Designing a minibinder for an RTX toxin-activating lysine-acyltransferase

An exposed strand edge offers a binder backbone hydrogen bonds, but the side chains around it must be accommodated too. At this site on an RTX toxin-activating lysine-acyltransferase from Rhodobacterales, greasy residues lie close to arginines and lysines. A binder must cover the nonpolar surface without cutting charged groups off from water or from a partner.

Target sequence: MASEKEKGAAQSGSLPSSAVLGEMVWLYSMSELHRTWPMGSIHQWLLPALMHKQYRIYHKGKKPVGLITWARMSKEVETAYVRNTKSLQPKDWNSGGRLWGLDLIAPFGDGKRIIQDLRTNVFPNEVGRFLRVRKGDDTMRIMYVHGVKAIDKARDHKQNPTVDLGVVQ

Starting minibinder, 74 residues: MKKIIQEKEYFIFVENDEGNFVEVDLTVIYDDGTVSEYSKLIKTSGLDLDDDYFNVIQFIDNLSAEEVVALKKQ

Modelled complex:
Amino acid sequence: MASEKEKGAAQSGSLPSSAVLGEMVWLYSMSELHRTWPMGSIHQWLLPALMHKQYRIYHKGKKPVGLITWARMSKEVETAYVRNTKSLQPKDWNSGGRLWGLDLIAPFGDGKRIIQDLRTNVFPNEVGRFLRVRKGDDTMRIMYVHGVKAIDKARDHKQNPTVDLGVVQ
Amino acid sequence: MKKIIQEKEYFIFVENDEGNFVEVDLTVIYDDGTVSEYSKLIKTSGLDLDDDYFNVIQFIDNLSAEEVVALKKQ
């Protein structure tokens, strides 16, 4: 019962949270893309994931080998995000039902296993969204991946997309 | 010449009597509102599906680059 008191819970919550953040930042530092990002990126991309508990850290033994963070966006938040990813505020991370992967970091080659876990165990009935940037191409590219139980939902979404980012002349 | 403003990539994982496949559906949206669709069915190797998934991503990236190059030759 002492470990469940507010004083004990505050200590336990602070220590586990800081240890989790430590693993997240360590994985950022192992990523060629993320290691060059300013310290403000921790506040922008990692702290909201931690506060909302919308992350999963993967290990081999005790070694952190992967990180996935996600948001659930309203249509309005999604529209702003795809036009400018930095528009995403902490409160926006759980603003609706549109599932977006934000960071997928696997500097040691474990990204494929992370995707399998997400599709099978974490989001089996959902369609997930990622923004993809291809080298030498500034075209906005949205990747859709479905959970193992959501193939029909993915096909329906393709026919009736929920995001219209086109500009019609 | 119309300009591409958005691409949507759907990865549809299919199991049937012939094995495991990934159907990759690419939707290209242009600035004049027209839409082009491309689809490719890729048989997985029977290995870890995660390995086949990343191979499919690389295939799509290579295909898209070739398509862009072909358009620029006009």
């Amino acid at each position: 019962m002492a470990s469940e008191k507010e004083k004990g819970a505050a200590q336990s919550g602070s220590l586990p949270s800081s240890a989790v953040l430590g693993e997240m930042v360590w994985l950022y530092s192992m990523s060629e893309l993320h290691r060059t990002w300013p310290m403000g990126s921790i506040h922008q991309w990692l702290l909201p994931a931690l506060m909302h508990k919308q992350y999963r850290i993967y290990h081999k033994g005790k070694k952190p080998v992967g990180l996935i963070t996600w948001a659930r966006m309203s249509k309005e938040v999604e529209t702003a995000y795809v036009r400018n990813t930095k528009s995403l505020q902490p409160k926006d991370w759980n603003s609706g039902g549109r599932l977006w992967g934000l960071d997928l970091i696997a500097p040691f080659g474990d990204g494929k296993r992370i995707i399998q876990d997400l599709r099978t165990n974490v989001f089996p009935n959902e369609v997930g969204r990622f923004l993809r940037v291809r080298k030498g191409d500034d075209t906005m590219r949205i990747m859709y991946v479905h959970g193992v139980k959501a193939i029909d939902k993915a096909r329906d979404h393709k026919q009736n997309p929920t995001v219209d980012l086109g500009v019609v002349q | 010449m119309k300009k591409i403003i958005q691409e949507k990539e759907y990865f549809i994982f299919v199991e049937n009597d012939e094995g495991n496949f990934v159907e990759v559906d690419l939707t290209v949206i242009y600035d004049d509102g027209t839409v082009s669709e491309y689809s490719k069915l890729i048989k997985t190797s029977g290995l870890d599906l995660d390995d086949d998934y990343f191979n499919v991503i690389q295939f799509i990236d290579n295909l898209s680059a070739e398509e862009v190059v072909a358009l620029k030759k006009q």

The binder's first strand pairs with the target strand running from M140 to H146, while its first helix rests against target K112, I115, M143 and V145. Each round tests one or more substitutions in the binder against the current lead, the best design so far. All structures and effects described here come from computer modelling rather than measurement.

Round 1. What does I5K do near the start of the binder's first strand? Prediction: The variant is about as good a predicted binder as the starting design, which remains the current lead. Isoleucine lies against target G166, whereas lysine only grazes target M140. The binder shifts, and its D61 leaves target R134. The isoleucine's contact seems to contribute little.

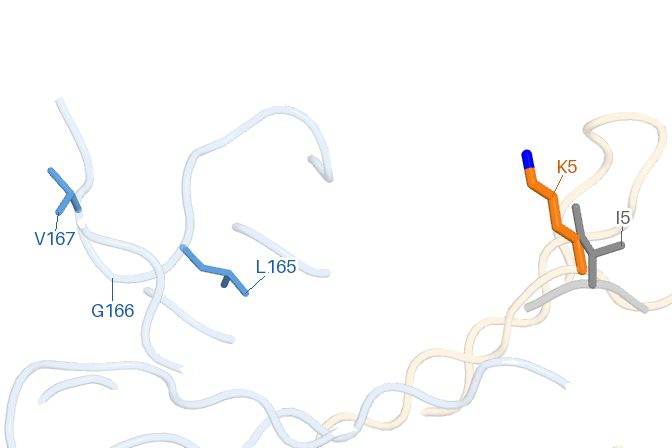
I5K near target L165, G166 and V167, with the old side chain gray, the new one orange and target residues blue, as in all the close-ups. Throughout, dashed lines are the polar contacts of just the one model drawn; the description keeps to bonds found in a majority of the models.

Round 2. How does the design respond to I12V, further along that strand? Prediction: It becomes a far poorer predicted binder, and valine is rejected. Isoleucine rests on target I151 and R155, but the variant cannot be placed on the target with confidence. Removing one carbon may leave this patch underfilled, though without a reliable structure the cause is uncertain.

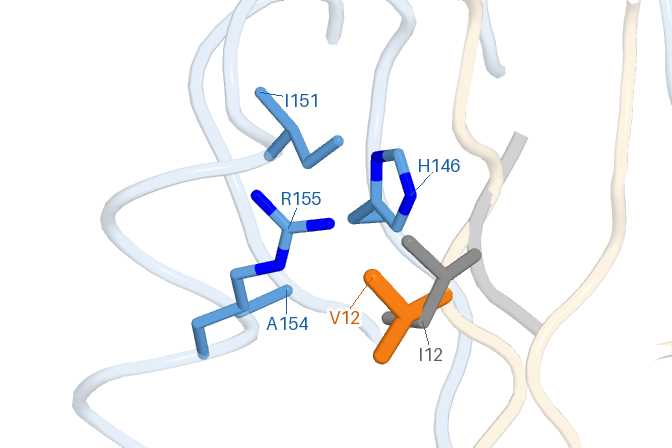
I12V with target H146, I151, A154 and R155.

Round 3. What follows from Q6M in the first strand? Prediction: This is a better predicted binder and becomes the current lead. Glutamine contacts target M140 and L165; methionine keeps M140 and reaches V167 in place of L165. These neighbours are all nonpolar, so a flexible, greasy side chain probably suits them better than an amide that needs hydrogen-bond partners.

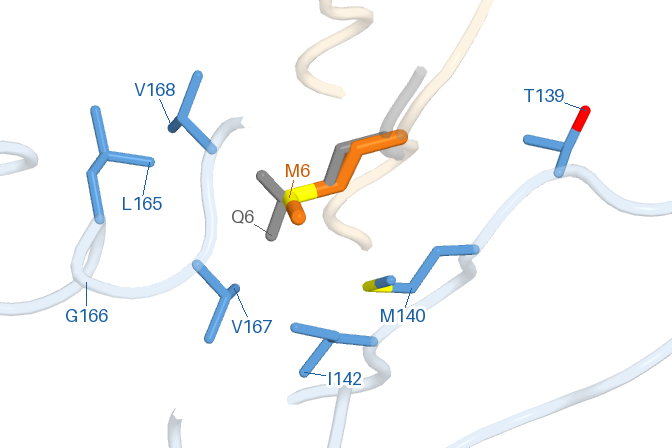
Q6M among target T139, M140, I142 and L165 through V168.

Round 4. What is the effect of D51Q in the binder's first helix? Prediction: Predicted binding is essentially unchanged, and D51 stays. In the current lead the aspartate only brushes target K112, and glutamine finds no lasting contact. The binder moves, with its Y53, F54 and I57 leaving target I115, G111 and M143, respectively. Neither the charge nor those contacts appear decisive at this stage.

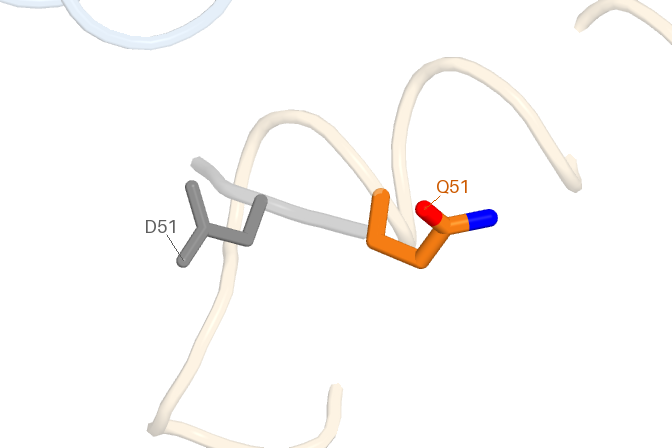
D51Q with the old binder laid onto the new pose and no target residue near enough to draw.

Round 5. How does F11Y fare in the middle of the paired strand? Prediction: The result is a comparable predicted binder, so F11 is retained. Both rings lie on target M143, and the backbone bond to target Y144 persists. Tyrosine also reaches target V145, but as the binder shifts, its Y10 loses a hydrogen bond to target H157 and its F54 leaves target G111. Gains and losses may cancel.

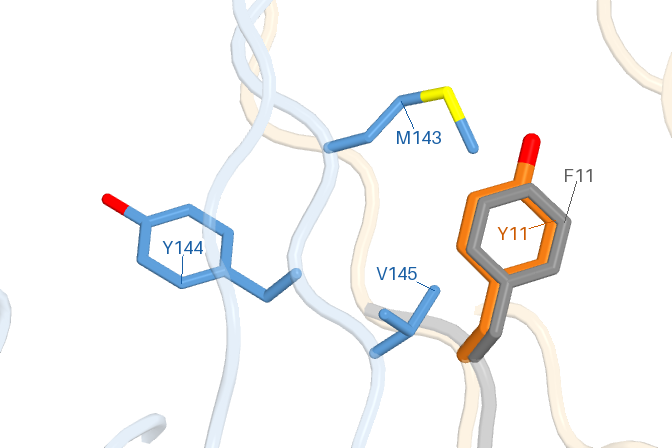
F11Y beside target M143, Y144 and V145.

Round 6. What happens with E7D, also in the paired strand? Prediction: Aspartate makes a poorer predicted binder and is not kept. It preserves the backbone bonds to target M140 and I142 and the salt bridge to target R141, but loses glutamate's packing on target T139. Since the charge is the same, the extra reach of glutamate probably matters.

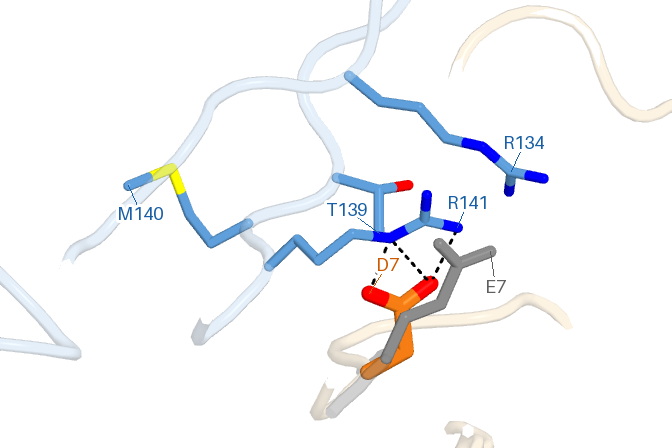
E7D with target R134, T139, M140 and R141.

Round 7. What does E9M do on the same face of the strand? Prediction: The design is a better predicted binder and takes over as the current lead. Glutamate's salt bridge to target R132 gives way to methionine packing on target R141, with the backbone bonds to target I142 and Y144 intact. The binder resettles, bringing its I4, I5 and E7 against target T139, V168 and R134, respectively. Arginine has a hydrocarbon stem as well as a charged tip, and covering it may be worth more here than the ion pair.

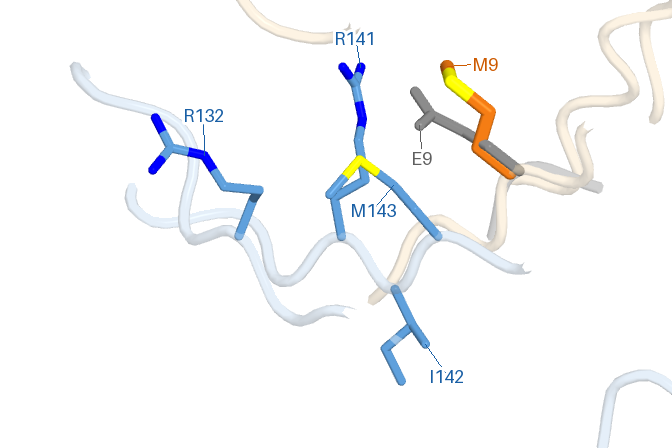
E9M with target R132, R141, I142 and M143.

Round 8. What comes of Y10S, on the strand's opposite face? Prediction: A poorer predicted binder results, so Y10 stays. Tyrosine lies across target Y144, H157 and K158 and hydrogen-bonds to H157, while serine scarcely reaches Y144. Binder I12 gains target R155, but binder I4, M6 and E7 each lose a contact. Serine is probably too short to cover the target's aromatic ring.

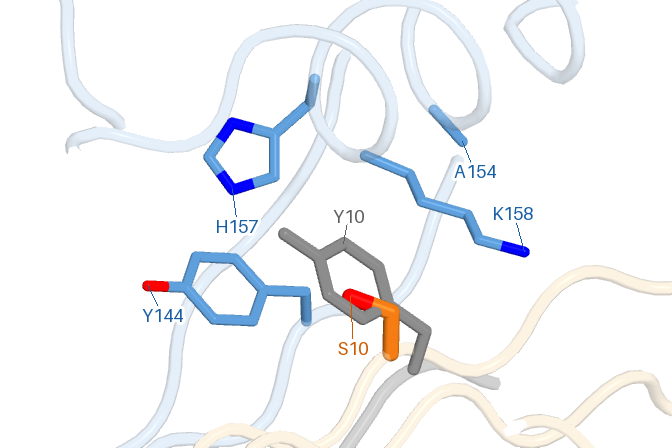
Y10S with target Y144, A154, H157 and K158.

Round 9. How does I57V in the first helix compare? Prediction: It is neither a better nor a poorer predicted binder, and I57 remains. Isoleucine touches target R132 in the current lead, whereas valine has no consistent partner. In the shifted complex, binder I12 gains target R155, while binder I5 and M6 leave target V168 and V167. The contact at position 57 appears dispensable.

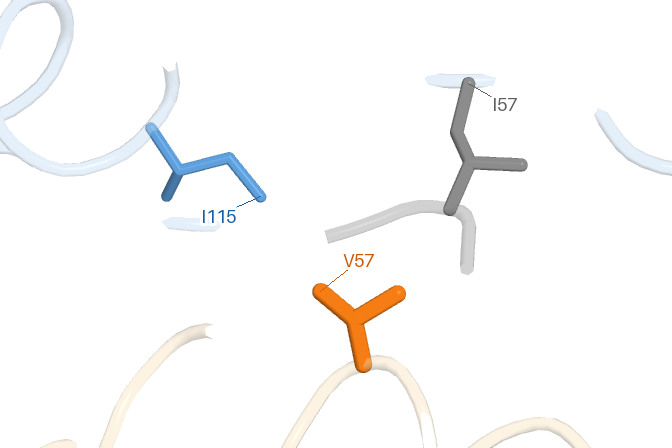
I57V near target I115, with the old binder laid onto the new pose.

Round 10. What does F11I do in the paired strand? Prediction: The two designs are similar predicted binders, and the current lead stands. Isoleucine keeps the packing on target M143 and the backbone bond to Y144, and adds V145. As the binder moves, its M9 and I12 gain target M143 and R155, while its I5 and M6 leave target V168 and V167. Together with F11Y, this suggests that position 11 accepts various bulky hydrophobic residues, aromatic or not.

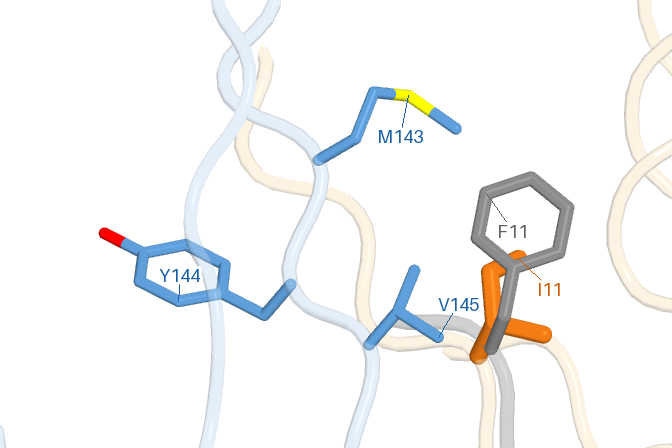
F11I beside target M143, Y144 and V145.

Round 11. What do I4V in the opening loop, I12L in the first strand and E23N in the second do together? Prediction: They give an equivalent predicted binder, and none is carried forward. Position 4 trades packing on target T139 for a backbone hydrogen bond to it. Leucine keeps isoleucine's contact with target I151, while asparagine gives up glutamate's salt bridges to target R155 and K158. The binder shifts, gaining a salt bridge from its K3 to target D138 and a backbone bond from its I5 to target M140, while its E7 and M9 lose packing. Individual effects could be offsetting one another.

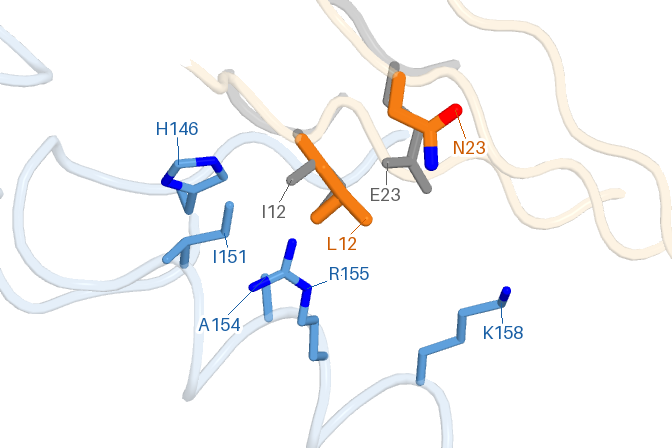
I12L and E23N with target H146, I151, A154, R155 and K158.

Round 12. How does E7R affect the paired strand? Prediction: The variant is a poorer predicted binder, and E7 stays. Glutamate now forms salt bridges with both target R134 and R141. Arginine keeps the backbone pairing but loses those bridges and puts a positive charge beside R141, which probably repels it. The binder shifts, with its M6 leaving target V167 and its M9 leaving R141.

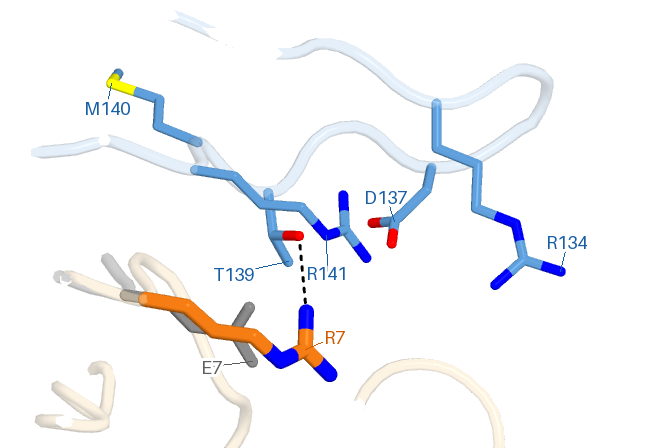
E7R with target R134, D137, T139, M140 and R141.

Round 13. What is the outcome of F13S at the far end of the first strand? Prediction: Serine gives a far better predicted binder, which becomes the current lead. Phenylalanine lies against target R119 and H146; serine keeps the backbone hydrogen bond to H146 and touches target I151. The binder repositions, and its Y53 now packs on R119 and hydrogen-bonds to the H146 backbone. Binder I12 moves from I151 to R155, and binder I5 and Y10 each lose a contact. The phenylalanine may have been keeping Y53 from a more useful position.

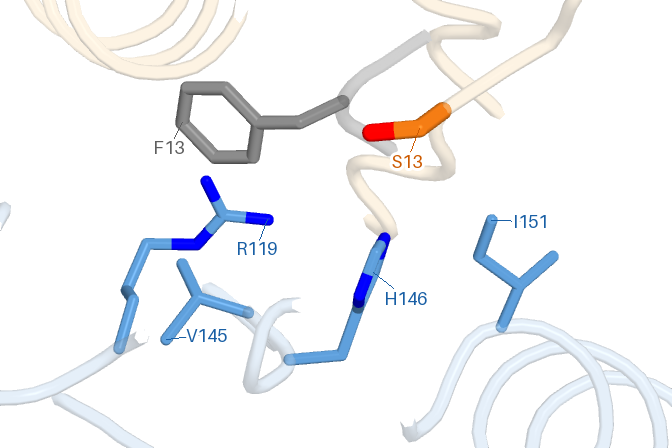
F13S with target R119, V145, H146 and I151.

Round 14. What follows from Y53R in the first helix? Prediction: This is a far poorer predicted binder, so Y53 is kept. Tyrosine fits against target R119, V145 and H146 and bonds to the H146 backbone, whereas arginine holds no stable contact. Binder D50 also loses its salt bridge to R119, and binder D61 loses contacts with target R141 and M143. A ring that can both pack and hydrogen-bond seems to suit this spot, while a positive charge is probably unwelcome beside R119.

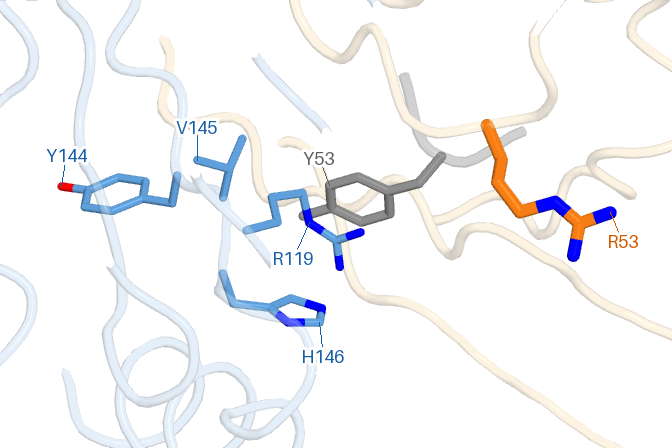
Y53R with target R119, Y144, V145 and H146.

Round 15. What does S64Y do in the loop between the binder's helices? Prediction: Tyrosine yields a far poorer predicted binder and is discarded. Serine only skims target R134 and R141, and tyrosine settles on nothing. Despite some new contacts elsewhere, binder Y53 loses its hold on target H146, and binder D61 loses its backbone hydrogen bond to R141. The bulky ring may disturb the loop and the adjoining helix, though the local contacts do not explain so large an effect.

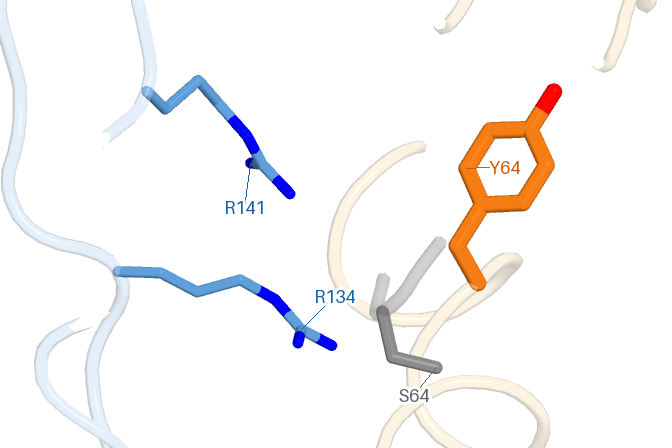
S64Y near target R134 and R141.

Round 16. How does M6I fare in the first strand? Prediction: The design becomes a far poorer predicted binder, and M6 stays. Methionine now packs on target M140 and I142, whereas isoleucine reaches only target L165. A new backbone hydrogen bond from binder D61 to target R134 does not compensate. Greasiness alone seems insufficient: isoleucine branches close to the backbone and probably cannot extend as methionine does.

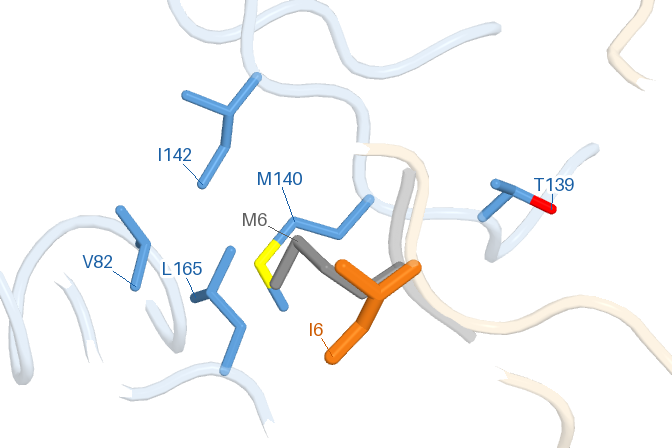
M6I among target V82, T139, M140, I142 and L165.

Round 17. What happens when M9E, Y10K and S13P enter the first strand together? Prediction: The combination is a far poorer predicted binder, and all three are set aside. Glutamate restores the salt bridge to target R132 and still packs on R141. Lysine keeps tyrosine's contact with target Y144, loses K158 and bonds to the N160 backbone. Proline still touches target I151 but loses the backbone hydrogen bond to H146, and binder E7 and D25 also lose packing. Proline, which has no backbone NH, is a plausible cause, as is undoing round 7, but these effects cannot be separated.

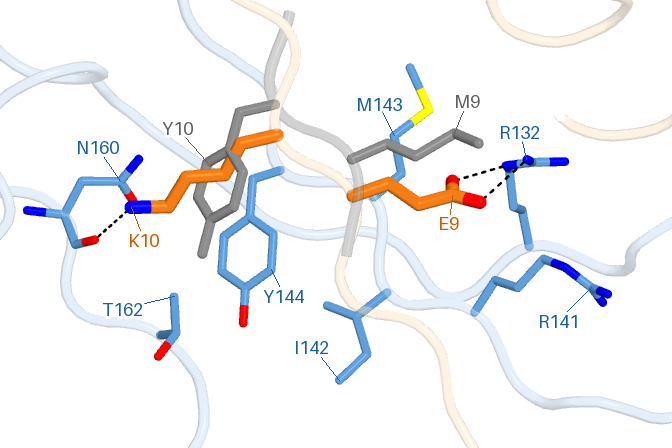
M9E and Y10K with target R132, R141, I142, M143, Y144, N160 and T162.

Round 18. What do Y10K in the first strand, D50Q in the first helix and A65N in the second do together? Prediction: They make a better predicted binder, the new current lead. Lysine again lies on target Y144 and bonds to the N160 backbone. Glutamine gives up aspartate's salt bridge to target R119, but hydrogen-bonds to R119 and T120 and packs on Q116 and V148. Where alanine hardly reaches target R141, asparagine hydrogen-bonds to target R134 and T139. Binder M6 and K8 gain target V163 and T162, while binder D25 leaves target K158. The added hydrogen bonds may help, but no single substitution can be credited. Lysine at position 10 is at least compatible with improved predicted binding.

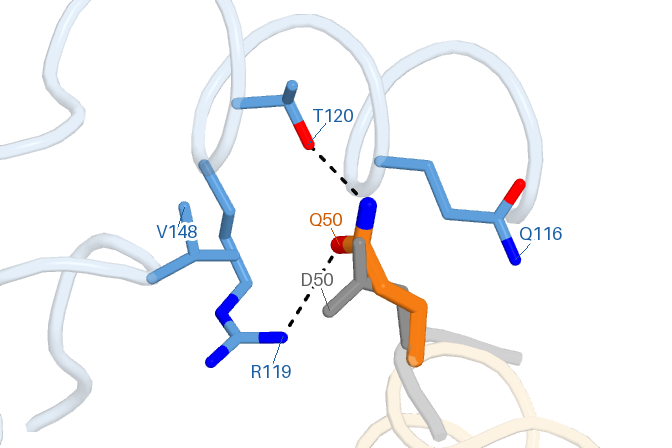
D50Q with target Q116, R119, T120 and V148.

The best design overall carries Q6M, E9M, Y10K, F13S, D50Q and A65N. It is a far better predicted binder than the starting design, and its interface is modelled with confidence.

Final sequence: MKKIIMEKMKFISVENDEGNFVEVDLTVIYDDGTVSEYSKLIKTSGLDLQDDYFNVIQFIDNLSNEEVVALKKQ

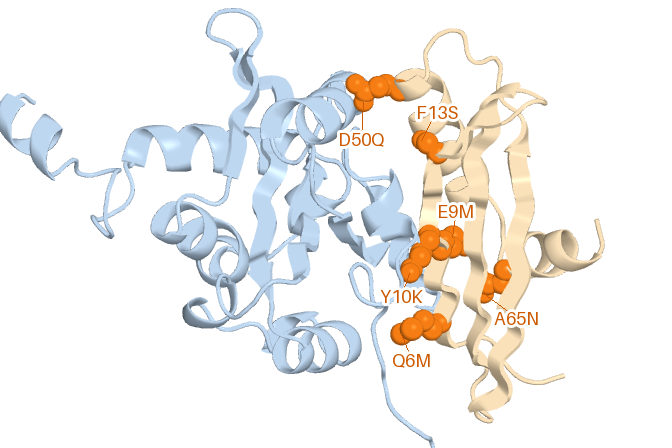
The whole final complex, with the target pale blue, the binder pale orange and side chains that differ from the start as orange spheres.

For this target, the predictions favor a binder strand that pairs with the backbone from M140 to H146. Along it, they favor methionine at position 6 against target M140 and I142, glutamate at 7 beside target R141, and methionine at 9 packed on that same arginine. Position 10 appears to need enough length to cover target Y144, as tyrosine and lysine do. Position 11 accepts phenylalanine, tyrosine or isoleucine over target M143. Position 12 does well with isoleucine near target I151 and R155, with leucine tolerated in one combination.

The predictions also favor a small serine at binder position 13, leaving room for the helix's Y53 against target R119, V145 and H146. Amide side chains at 50 and 65 fit the polar margins, though they are supported only as part of a group. The substitutions tried at 5, 51 and 57 make little difference.

What the predictions disfavor is isoleucine at 6, aspartate or arginine at 7, serine at 10, valine at 12, phenylalanine at 13, arginine at 53 and tyrosine at 64. Proline at 13 is also suspect, though it is never tested alone.